Side-chain changes in a minibinder against an LpdD-like protein

The target is an LpdD-like chaperone-like domain-containing protein from Eubacteriales, possibly just one domain of it.

Target sequence: MEVRGTAVVTGNGIVVHLFGGELPHVGSIVVSQPRPSLQAGGGTSCTSSTLNLVGHKDDELARPVAEMLSRKLNQVVVVVAGVHVDAATAQEIRQLSQHGMGVAKRLLEQITDSG

Starting binder sequence: SVYTVRQRRLGGGGLRFITISVPPSSSSESEEEEEEEERRAMRETLRAAAEALRLLSRNRESREAAERLVERIEASDDFEEQERLASEIFRRLQ

Predicted complex (target, then binder):
Amino acid sequence: MEVRGTAVVTGNGIVVHLFGGELPHVGSIVVSQPRPSLQAGGGTSCTSSTLNLVGHKDDELARPVAEMLSRKLNQVVVVVAGVHVDAATAQEIRQLSQHGMGVAKRLLEQITDSG
Amino acid sequence: SVYTVRQRRLGGGGLRFITISVPPSSSSESEEEEEEEERRAMRETLRAAAEALRLLSRNRESREAAERLVERIEASDDFEEQERLASEIFRRLQ
């Protein structure tokens, strides 16, 4: 089961497309906006908005990715997820989410690599 | 897992396009085939972003503008046009 990813990085924000499975589609859109954390140690938190199409659970993939990237990069991040697997089990959904997070971490590494 | 990473800088360095994928099982591709695949991946990414604009639109005018963007994205064949489309999409998402 494969999740693939692309990112368009601009000066004002980042669009990430997570896709895979048998049929391309848009299942979920998550927009995360960074905000300062009030907890000790500082850092960045975020506020997210999610749009799910009926019958899709791509937000379980898209939301963690959008929030992680928005916090780490201190940028507005839009994640569009469209990974389709017919009759996916809860375990398959967890595996998709883990693969999607792996792709997102690779994107983060590439975005932050100054070399 | 091993990921293949590609990156292209556009617009004088103001925009980056990054692709993360699992390496193909058949990797006999020419440089021309790789560039075409990258343009296709860029179109798919921009199409997804424009569809997000359409689904997030609050009125008919915005929805129709996003639909016109989809048409322009599907017709795009070079990275310079794709960069302009990306910039417009992100401006509208704000």

All structures and binding changes here come from calculations on predicted interfaces, not from measurements.

The first variant changes binder Arg16 to Asp, Phe17 to Ile and Thr45 to Tyr. In the binder's second strand, Arg16 hydrogen-bonds to the backbones of target Val9 and Ile111, and Phe17 lies against target Thr6 and Val8. Thr45, in the first helix, hydrogen-bonds to that same Thr6. Predicted binding is far weaker, and the starting design remains the template for further changes. No reliable bound arrangement emerges, so the cause cannot be traced.

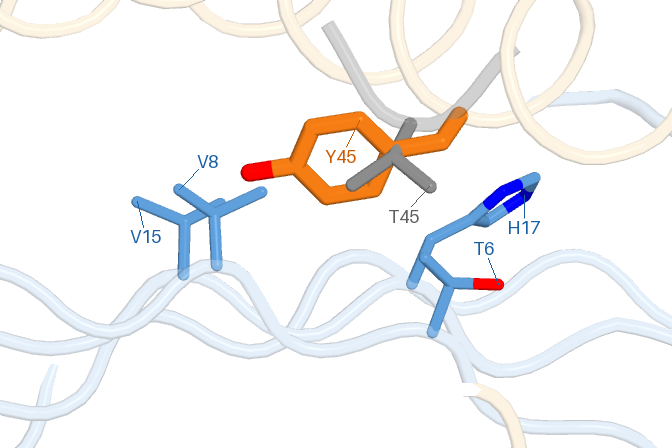
Thr45 to Tyr near target Thr6, Val8, Val15 and His17, with the old side chain gray, the new one orange and target residues blue. Only one of the repeated predictions is pictured each time, with dashes for its possible hydrogen bonds; the discussion ignores those that don't recur across predictions.

Next, binder Ile20 goes to Val and Val22 to Pro. Ile20 pairs its backbone with target Gly5 and rests against Val103, Arg106 and Leu107 in the target's helix, while Val22, in the following loop, touches target Glu2. The calculation favors the pair, which becomes the template. Val20 keeps the old contacts, Pro22 adds target Arg4, and binder Gln7 gains a hydrogen bond to target Gln110. Valine suits a strand and proline may steady the loop, though their contributions cannot be separated.

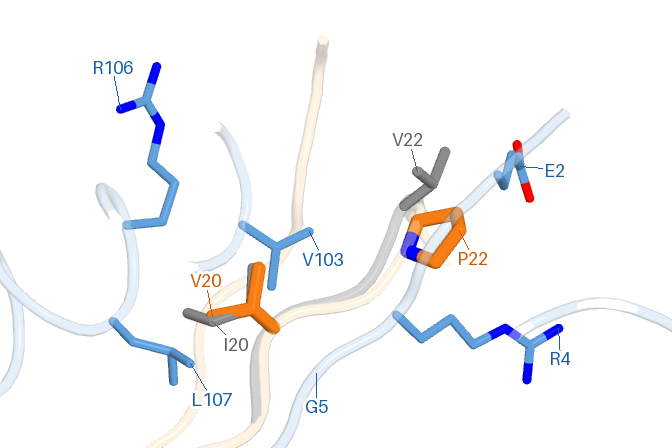
Ile20 to Val and Val22 to Pro, with target Glu2, Arg4, Gly5, Val103, Arg106 and Leu107.

Binder Arg9, in the first strand, only grazes target Ser114. Changing it to Thr is predicted to be harmless, with no real gain, so the template stays. Thr9 has no lasting target contact, suggesting that the arginine contributes little.

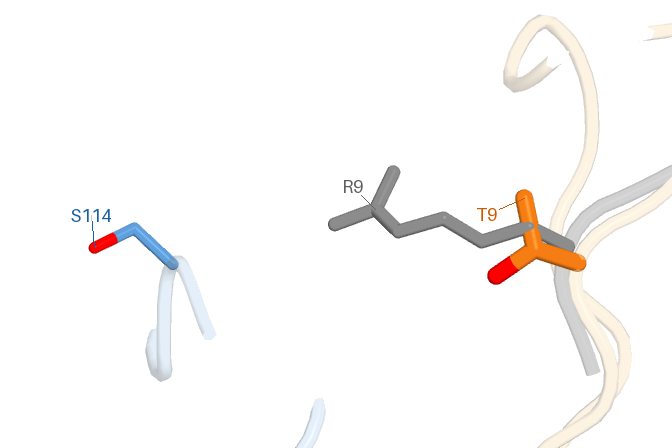
Arg9 to Thr beside target Ser114.

Another variant combines binder Arg16 to His with Leu56 to Ile. Arg16 bonds to the backbones of target Val9 and Ile111, and Leu56, in the first helix, meets target Leu51. The result is predicted to be very damaging and is dropped. His16 preserves the pairing with Val9 but loses Ile111, and Ile56 hardly reaches Leu51. Histidine is probably too short to replace arginine's hydrogen bond, although either change could be responsible.

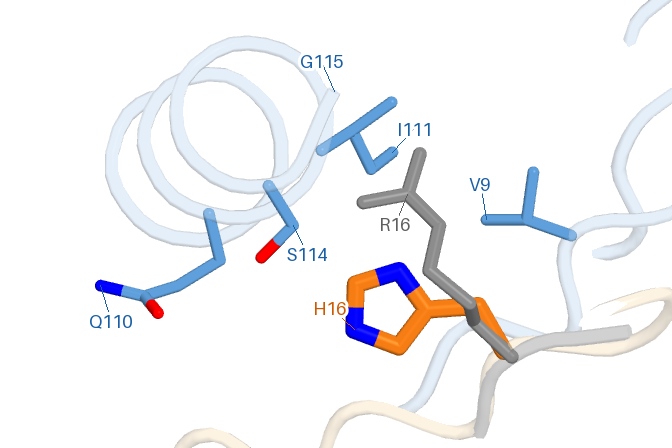
Arg16 to His, with target Val9, Gln110, Ile111, Ser114 and Gly115.

Binder Tyr3 to Phe, Val5 to Ile and Leu93 to Gln come together. Tyr3 and Val5, near the chain's start, touch target Val103 and Gln110 respectively, while Leu93, in the third helix, brushes target Val78. Predicted binding is weaker, and the template is unchanged. Phe3 and Ile5 both add target Arg106, and Gln93 skims target Val15, but binder Gln7 loses target Gln110. That lost bond, or a polar glutamine beside a hydrophobic patch, may outweigh the additions.

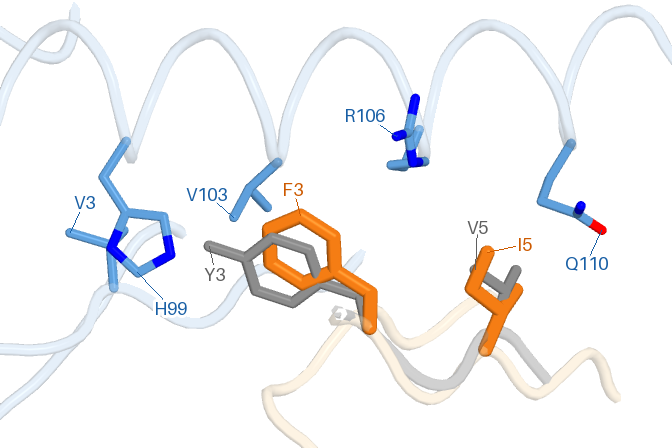
Tyr3 to Phe and Val5 to Ile, with target Val3, His99, Val103, Arg106 and Gln110.

In the binder's first helix, Ala49 touches target Val15. Ala49 to His is predicted to be tolerated, making little difference, and is not kept. The ring adds target His17 and Val80, while binder Thr45 loses target Val8. There seems to be room here, but no clear reward for filling it.

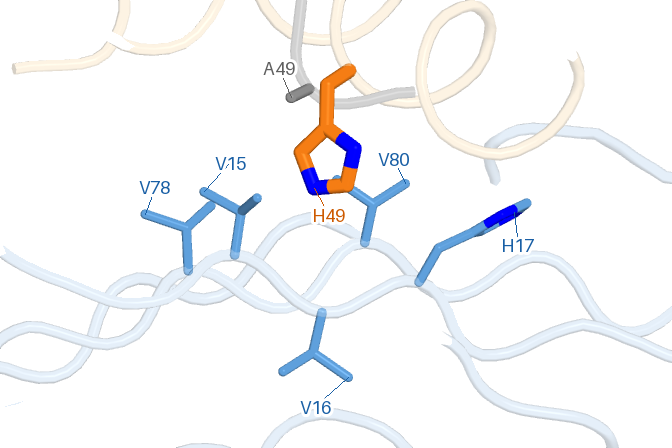
Ala49 to His among target Val15, Val16, His17, Val78 and Val80.

The next variant changes binder Phe17 to Ile, Val20 to His and Leu55 to Ile. Phe17 covers target Thr6 and Val8, Val20 meets target Val103, Arg106 and Leu107, and Leu55, in the first helix, touches target Ile29. The calculation strongly disfavors this set, so it is discarded. Ile17 loses Val8, His20 loses Leu107, and Ile55 shifts to target Leu51. Poorer hydrophobic packing on both faces of the binder strand is a plausible cause.

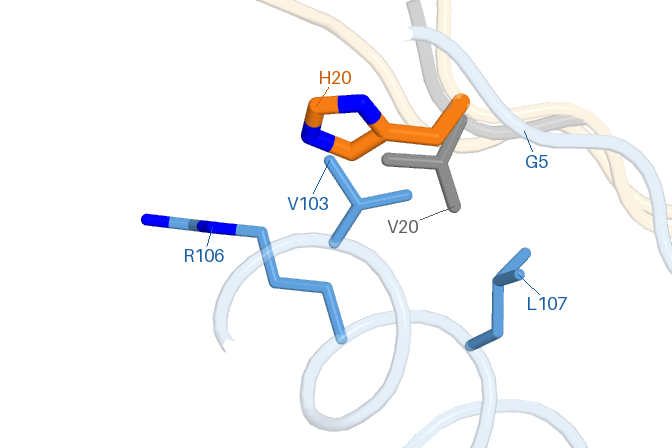
Val20 to His, with target Gly5, Val103, Arg106 and Leu107.

Binder Ile18 to Trp is paired with Pro22 to Tyr. Ile18 pairs with the backbone of target Ala7 and nestles against target Leu107, Gln110 and Ile111, while Pro22 touches target Glu2 and Arg4. These changes are predicted to be harmful and are left behind. Trp18 trades Leu107 for target Val9, and Tyr22 instead meets target His99 and the backbone of target Val3. Binder Gln7 and Arg16 lose their hydrogen bonds to the target's helix, perhaps because the bulky rings push it away.

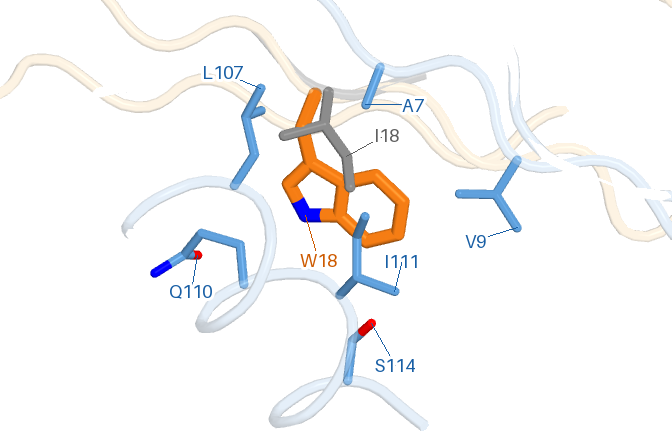
Ile18 to Trp, with target Ala7, Val9, Leu107, Gln110, Ile111 and Ser114.

Binder Pro24 now goes to Ser, Ser25 to Met and Glu44 to Gln. The two loop residues have no persistent target contact, and Glu44, in the first helix, just reaches target His17. The combination is predicted to be helpful and becomes the template. Gln44 settles against His17, while Ser24 and Met25 stay free of steady contacts. A neutral amide may be easier to bury here than a charged carboxylate, but the loop changes could also matter.

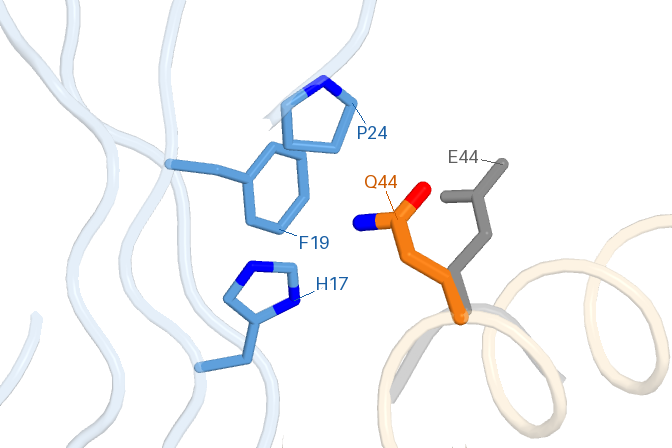
Glu44 to Gln near target His17, Phe19 and Pro24.

The following variant changes binder Ser21 to Ile and Gln44 to Ala. Ser21, in the second strand, lightly touches target Arg4, and Gln44 lies against target His17. Predicted binding weakens, so neither is adopted. Ile21 holds no target contact, and Ala44 retains only a trace of the one with His17, probably because it is too short.

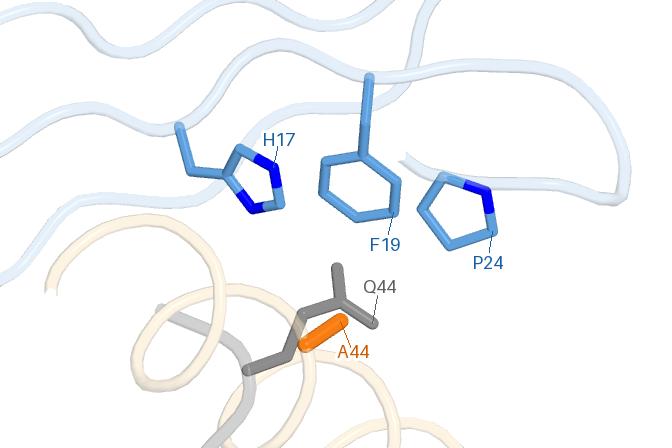
Gln44 to Ala, with target His17, Phe19 and Pro24.

Binder Ser21 to Ile is then tried alone, again replacing the serine that grazes target Arg4. The calculation disfavors it, and the template stands. Ile21 again finds no steady partner, so it may simply leave a hydrophobic group exposed. This change could account for the previous loss without any help from Ala44.

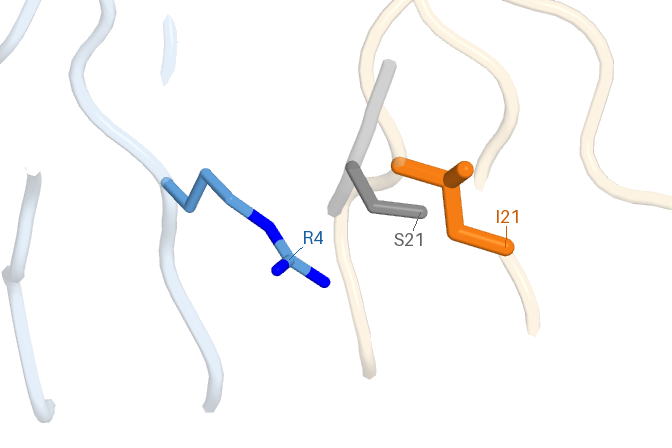
Ser21 to Ile beside target Arg4.

Binder Gln7 to His, Phe17 to Tyr and Phe90 to Lys form the next set. Gln7 hydrogen-bonds to target Gln110, Phe17 covers target Thr6 and Val8, and Phe90, in the third helix, sits against target Thr10, Gly13, Ile14 and Val15. The set is predicted to be highly damaging and is rejected. Tyr17 keeps its partners, but His7 loses the hydrogen bond, and Lys90 gives up Ile14 and Val15 while reaching target Asn12. A charged chain is probably a poor substitute for a ring on this partly hydrophobic surface.

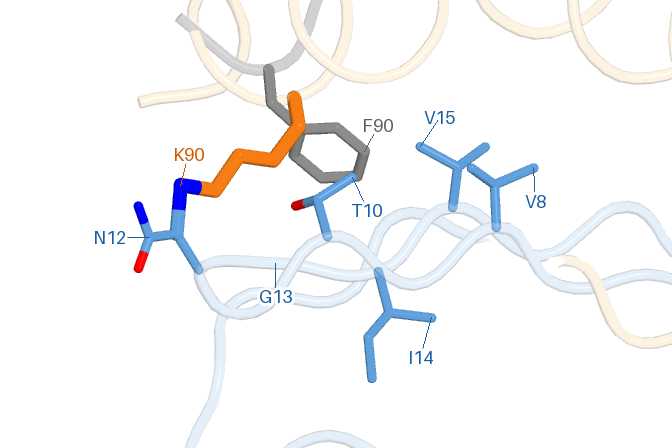
Phe90 to Lys, with target Val8, Thr10, Asn12, Gly13, Ile14 and Val15.

Next come binder Val20 to Gly and Pro22 to Ala. Val20 pairs with target Gly5 and contacts target Val103, Arg106 and Leu107, and Pro22 touches target Glu2 and Arg4. Predicted binding is much weaker, leaving the template as it is. The model cannot place this binder with confidence. Glycine removes a hydrophobic anchor, and both changes free the backbone, which may loosen the strand's end.

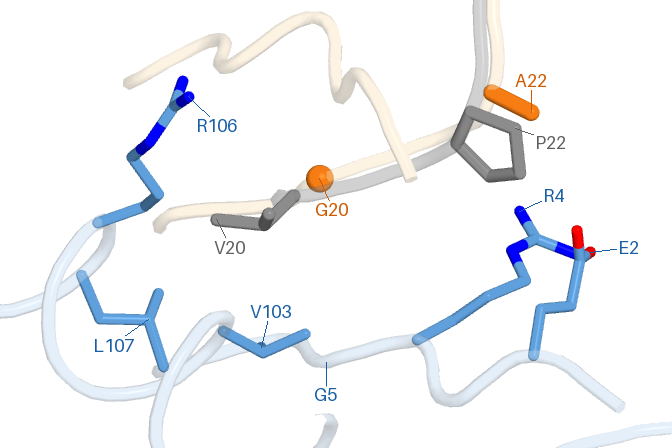
Val20 to Gly and Pro22 to Ala, overlaid on the earlier design's pose, with target Glu2, Arg4, Gly5, Val103, Arg106 and Leu107.

Binder Phe90, resting against target Thr10, Gly13, Ile14 and Val15, is changed to Trp. This is predicted to be advantageous and gives the new template. Trp90 lets go of Ile14 but reaches target Val76 and Val78, and hydrogen-bonds to target Thr10 and Asn12. As the only change, it earns the credit. Its broad ring and polar NH seem well matched to a site where valines border a polar turn.

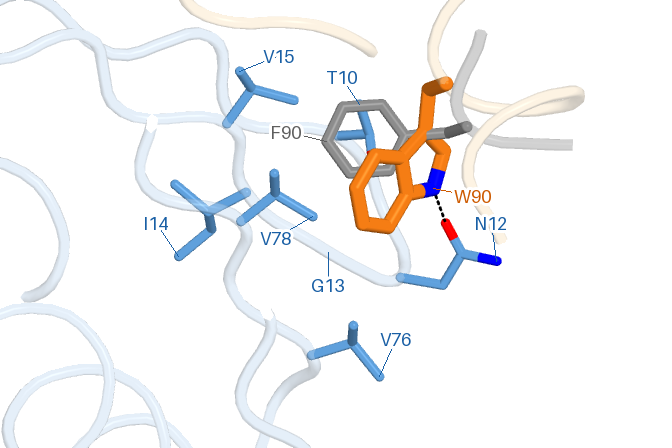
Phe90 to Trp, with target Thr10, Asn12, Gly13, Ile14, Val15, Val76 and Val78.

A further variant takes binder Phe17 to Met, Glu51 to Leu and Trp90 to Met. Phe17 covers target Thr6 and Val8, Glu51 in the first helix touches target Val26, and Trp90 spans the site from target Thr10 to Val78. The calculation heavily disfavors the trio, which is dropped. Met17 loses Val8, Leu51 scarcely meets Val26, and Met90 loses the hydrogen bonds along with target Val76 and Val78. Flexible methionines probably cannot cover these surfaces as flat rings do.

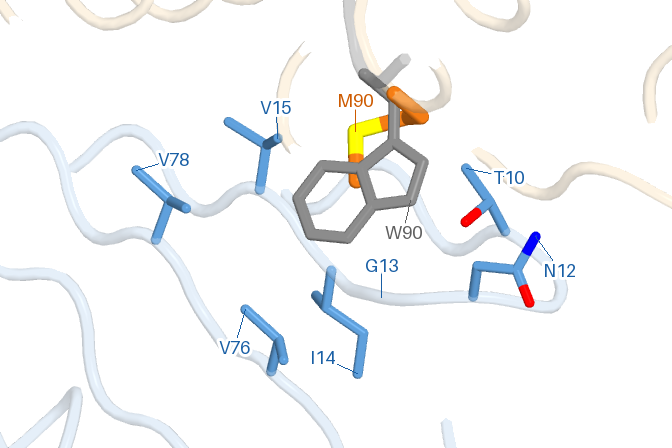
Trp90 to Met, with target Thr10, Asn12, Gly13, Ile14, Val15, Val76 and Val78.

In the binder's first helix, Thr45 goes to Ile and Ala48 to Trp. Thr45 hydrogen-bonds to target Thr6, and Ala48 fits against target His17 and Val80. This pair is predicted to be very harmful and is not retained. Ile45 touches more of the target's sheet but cannot make the hydrogen bond, and Trp48 leaves His17 for target Val26 and Ile29. Binder Gln44 and Glu51 lose contacts, suggesting that the added bulk unseats the helix.

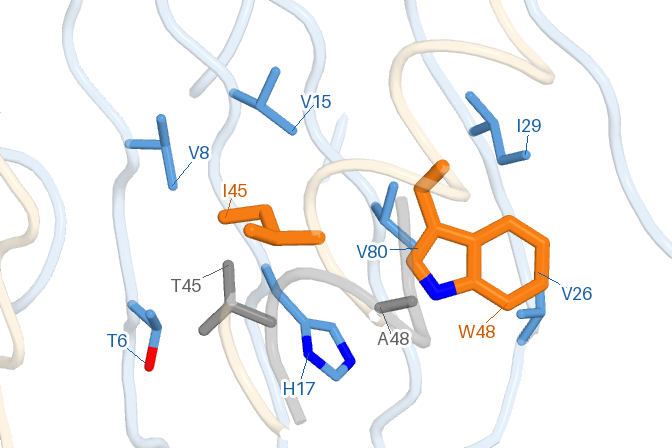
Thr45 to Ile and Ala48 to Trp, with target Thr6, Val8, Val15, His17, Val26, Ile29 and Val80.

Binder Tyr3 to Phe, Phe17 to Trp and Ala48 to Phe are then combined. Tyr3 touches target Val103 and Arg106, Phe17 target Thr6 and Val8, and Ala48 target His17 and Val80. Predicted binding falls sharply, and the template is kept. All three retain their partners, with Phe48 adding target Pro24, His25 and Val26. Binder Glu37 gains a salt bridge to target Arg4, but binder Gln7 and Met42 lose target Gln110 and Val8 respectively. Crowding is possible, though the contacts do not clearly explain so large a drop.

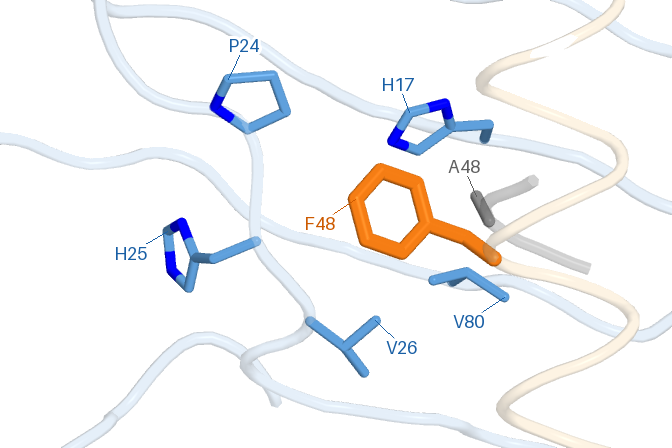
Ala48 to Phe, with target His17, Pro24, His25, Val26 and Val80.

Binder Gln44 to Ala is now paired with Leu93 to Met. In this template Gln44 lies against target His17 and Phe19, and Leu93 brushes target Val15. The calculation strongly disfavors the variant, and it is set aside. Ala44 loses Phe19 and hardly meets His17, while Met93 remains marginal. Binder Trp90 also loses target Val78 and its hydrogen bond to target Asn12, so the cost may arise at either site.

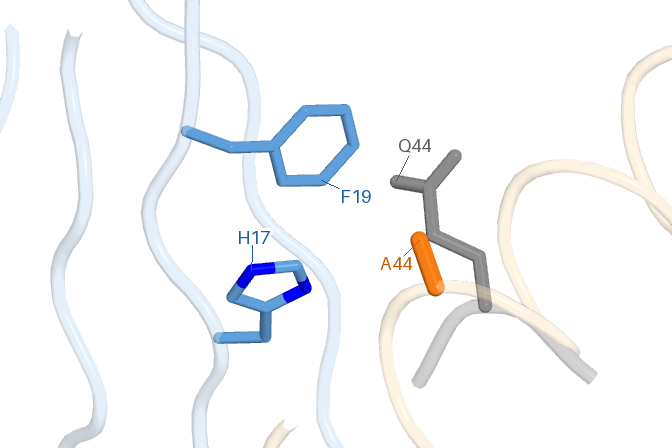
Gln44 to Ala beside target His17 and Phe19.

The best design overall carries Ile20 to Val, Val22 to Pro, Pro24 to Ser, Ser25 to Met, Glu44 to Gln and Phe90 to Trp. Its predicted binding is far stronger than the starting design's, and its interface is modelled with confidence.

Final binder sequence: SVYTVRQRRLGGGGLRFITVSPPSMSSSESEEEEEEEERRAMRQTLRAAAEALRLLSRNRESREAAERLVERIEASDDFEEQERLASEIWRRLQ

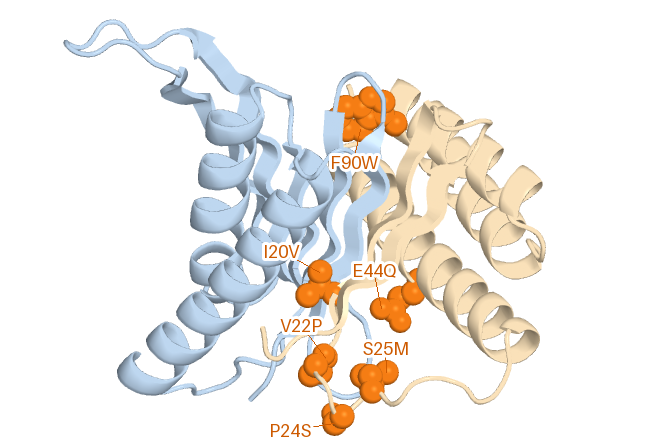
The final complex, with the target pale blue, the binder pale orange and the side chains that differ from the start as orange spheres.

The predictions favor a binder strand that pairs through positions 16, 18 and 20 with target Val9, Ala7 and Gly5. Toward the target's helix, they favor a long hydrogen-bond donor at Arg16, moderate branched hydrophobic residues at Ile18 and Val20, and Gln7 bonding to target Gln110. Phe17 covers target Thr6 and Val8 on the strand's other face, and Pro22 follows at its end.

Along the binder's first helix, the favored pattern is neutral Gln44 against target His17 and Phe19, Thr45 bonding to target Thr6, a small Ala48, and leucines at 55 and 56 near target Ile29. The clearest single preference is for Trp at binder position 90, which combines hydrophobic coverage with hydrogen bonds. Binder positions 9 and 49 appear permissive.

The calculations argue against Ile at binder position 21 and, less certainly because the changes came in groups, against large rings at 18 or 48, Gly or His at 20, shorter residues at 16 or 44, and Lys or Met at 90. Added contacts alone do not ensure stronger predicted binding, particularly when existing hydrogen bonds are lost.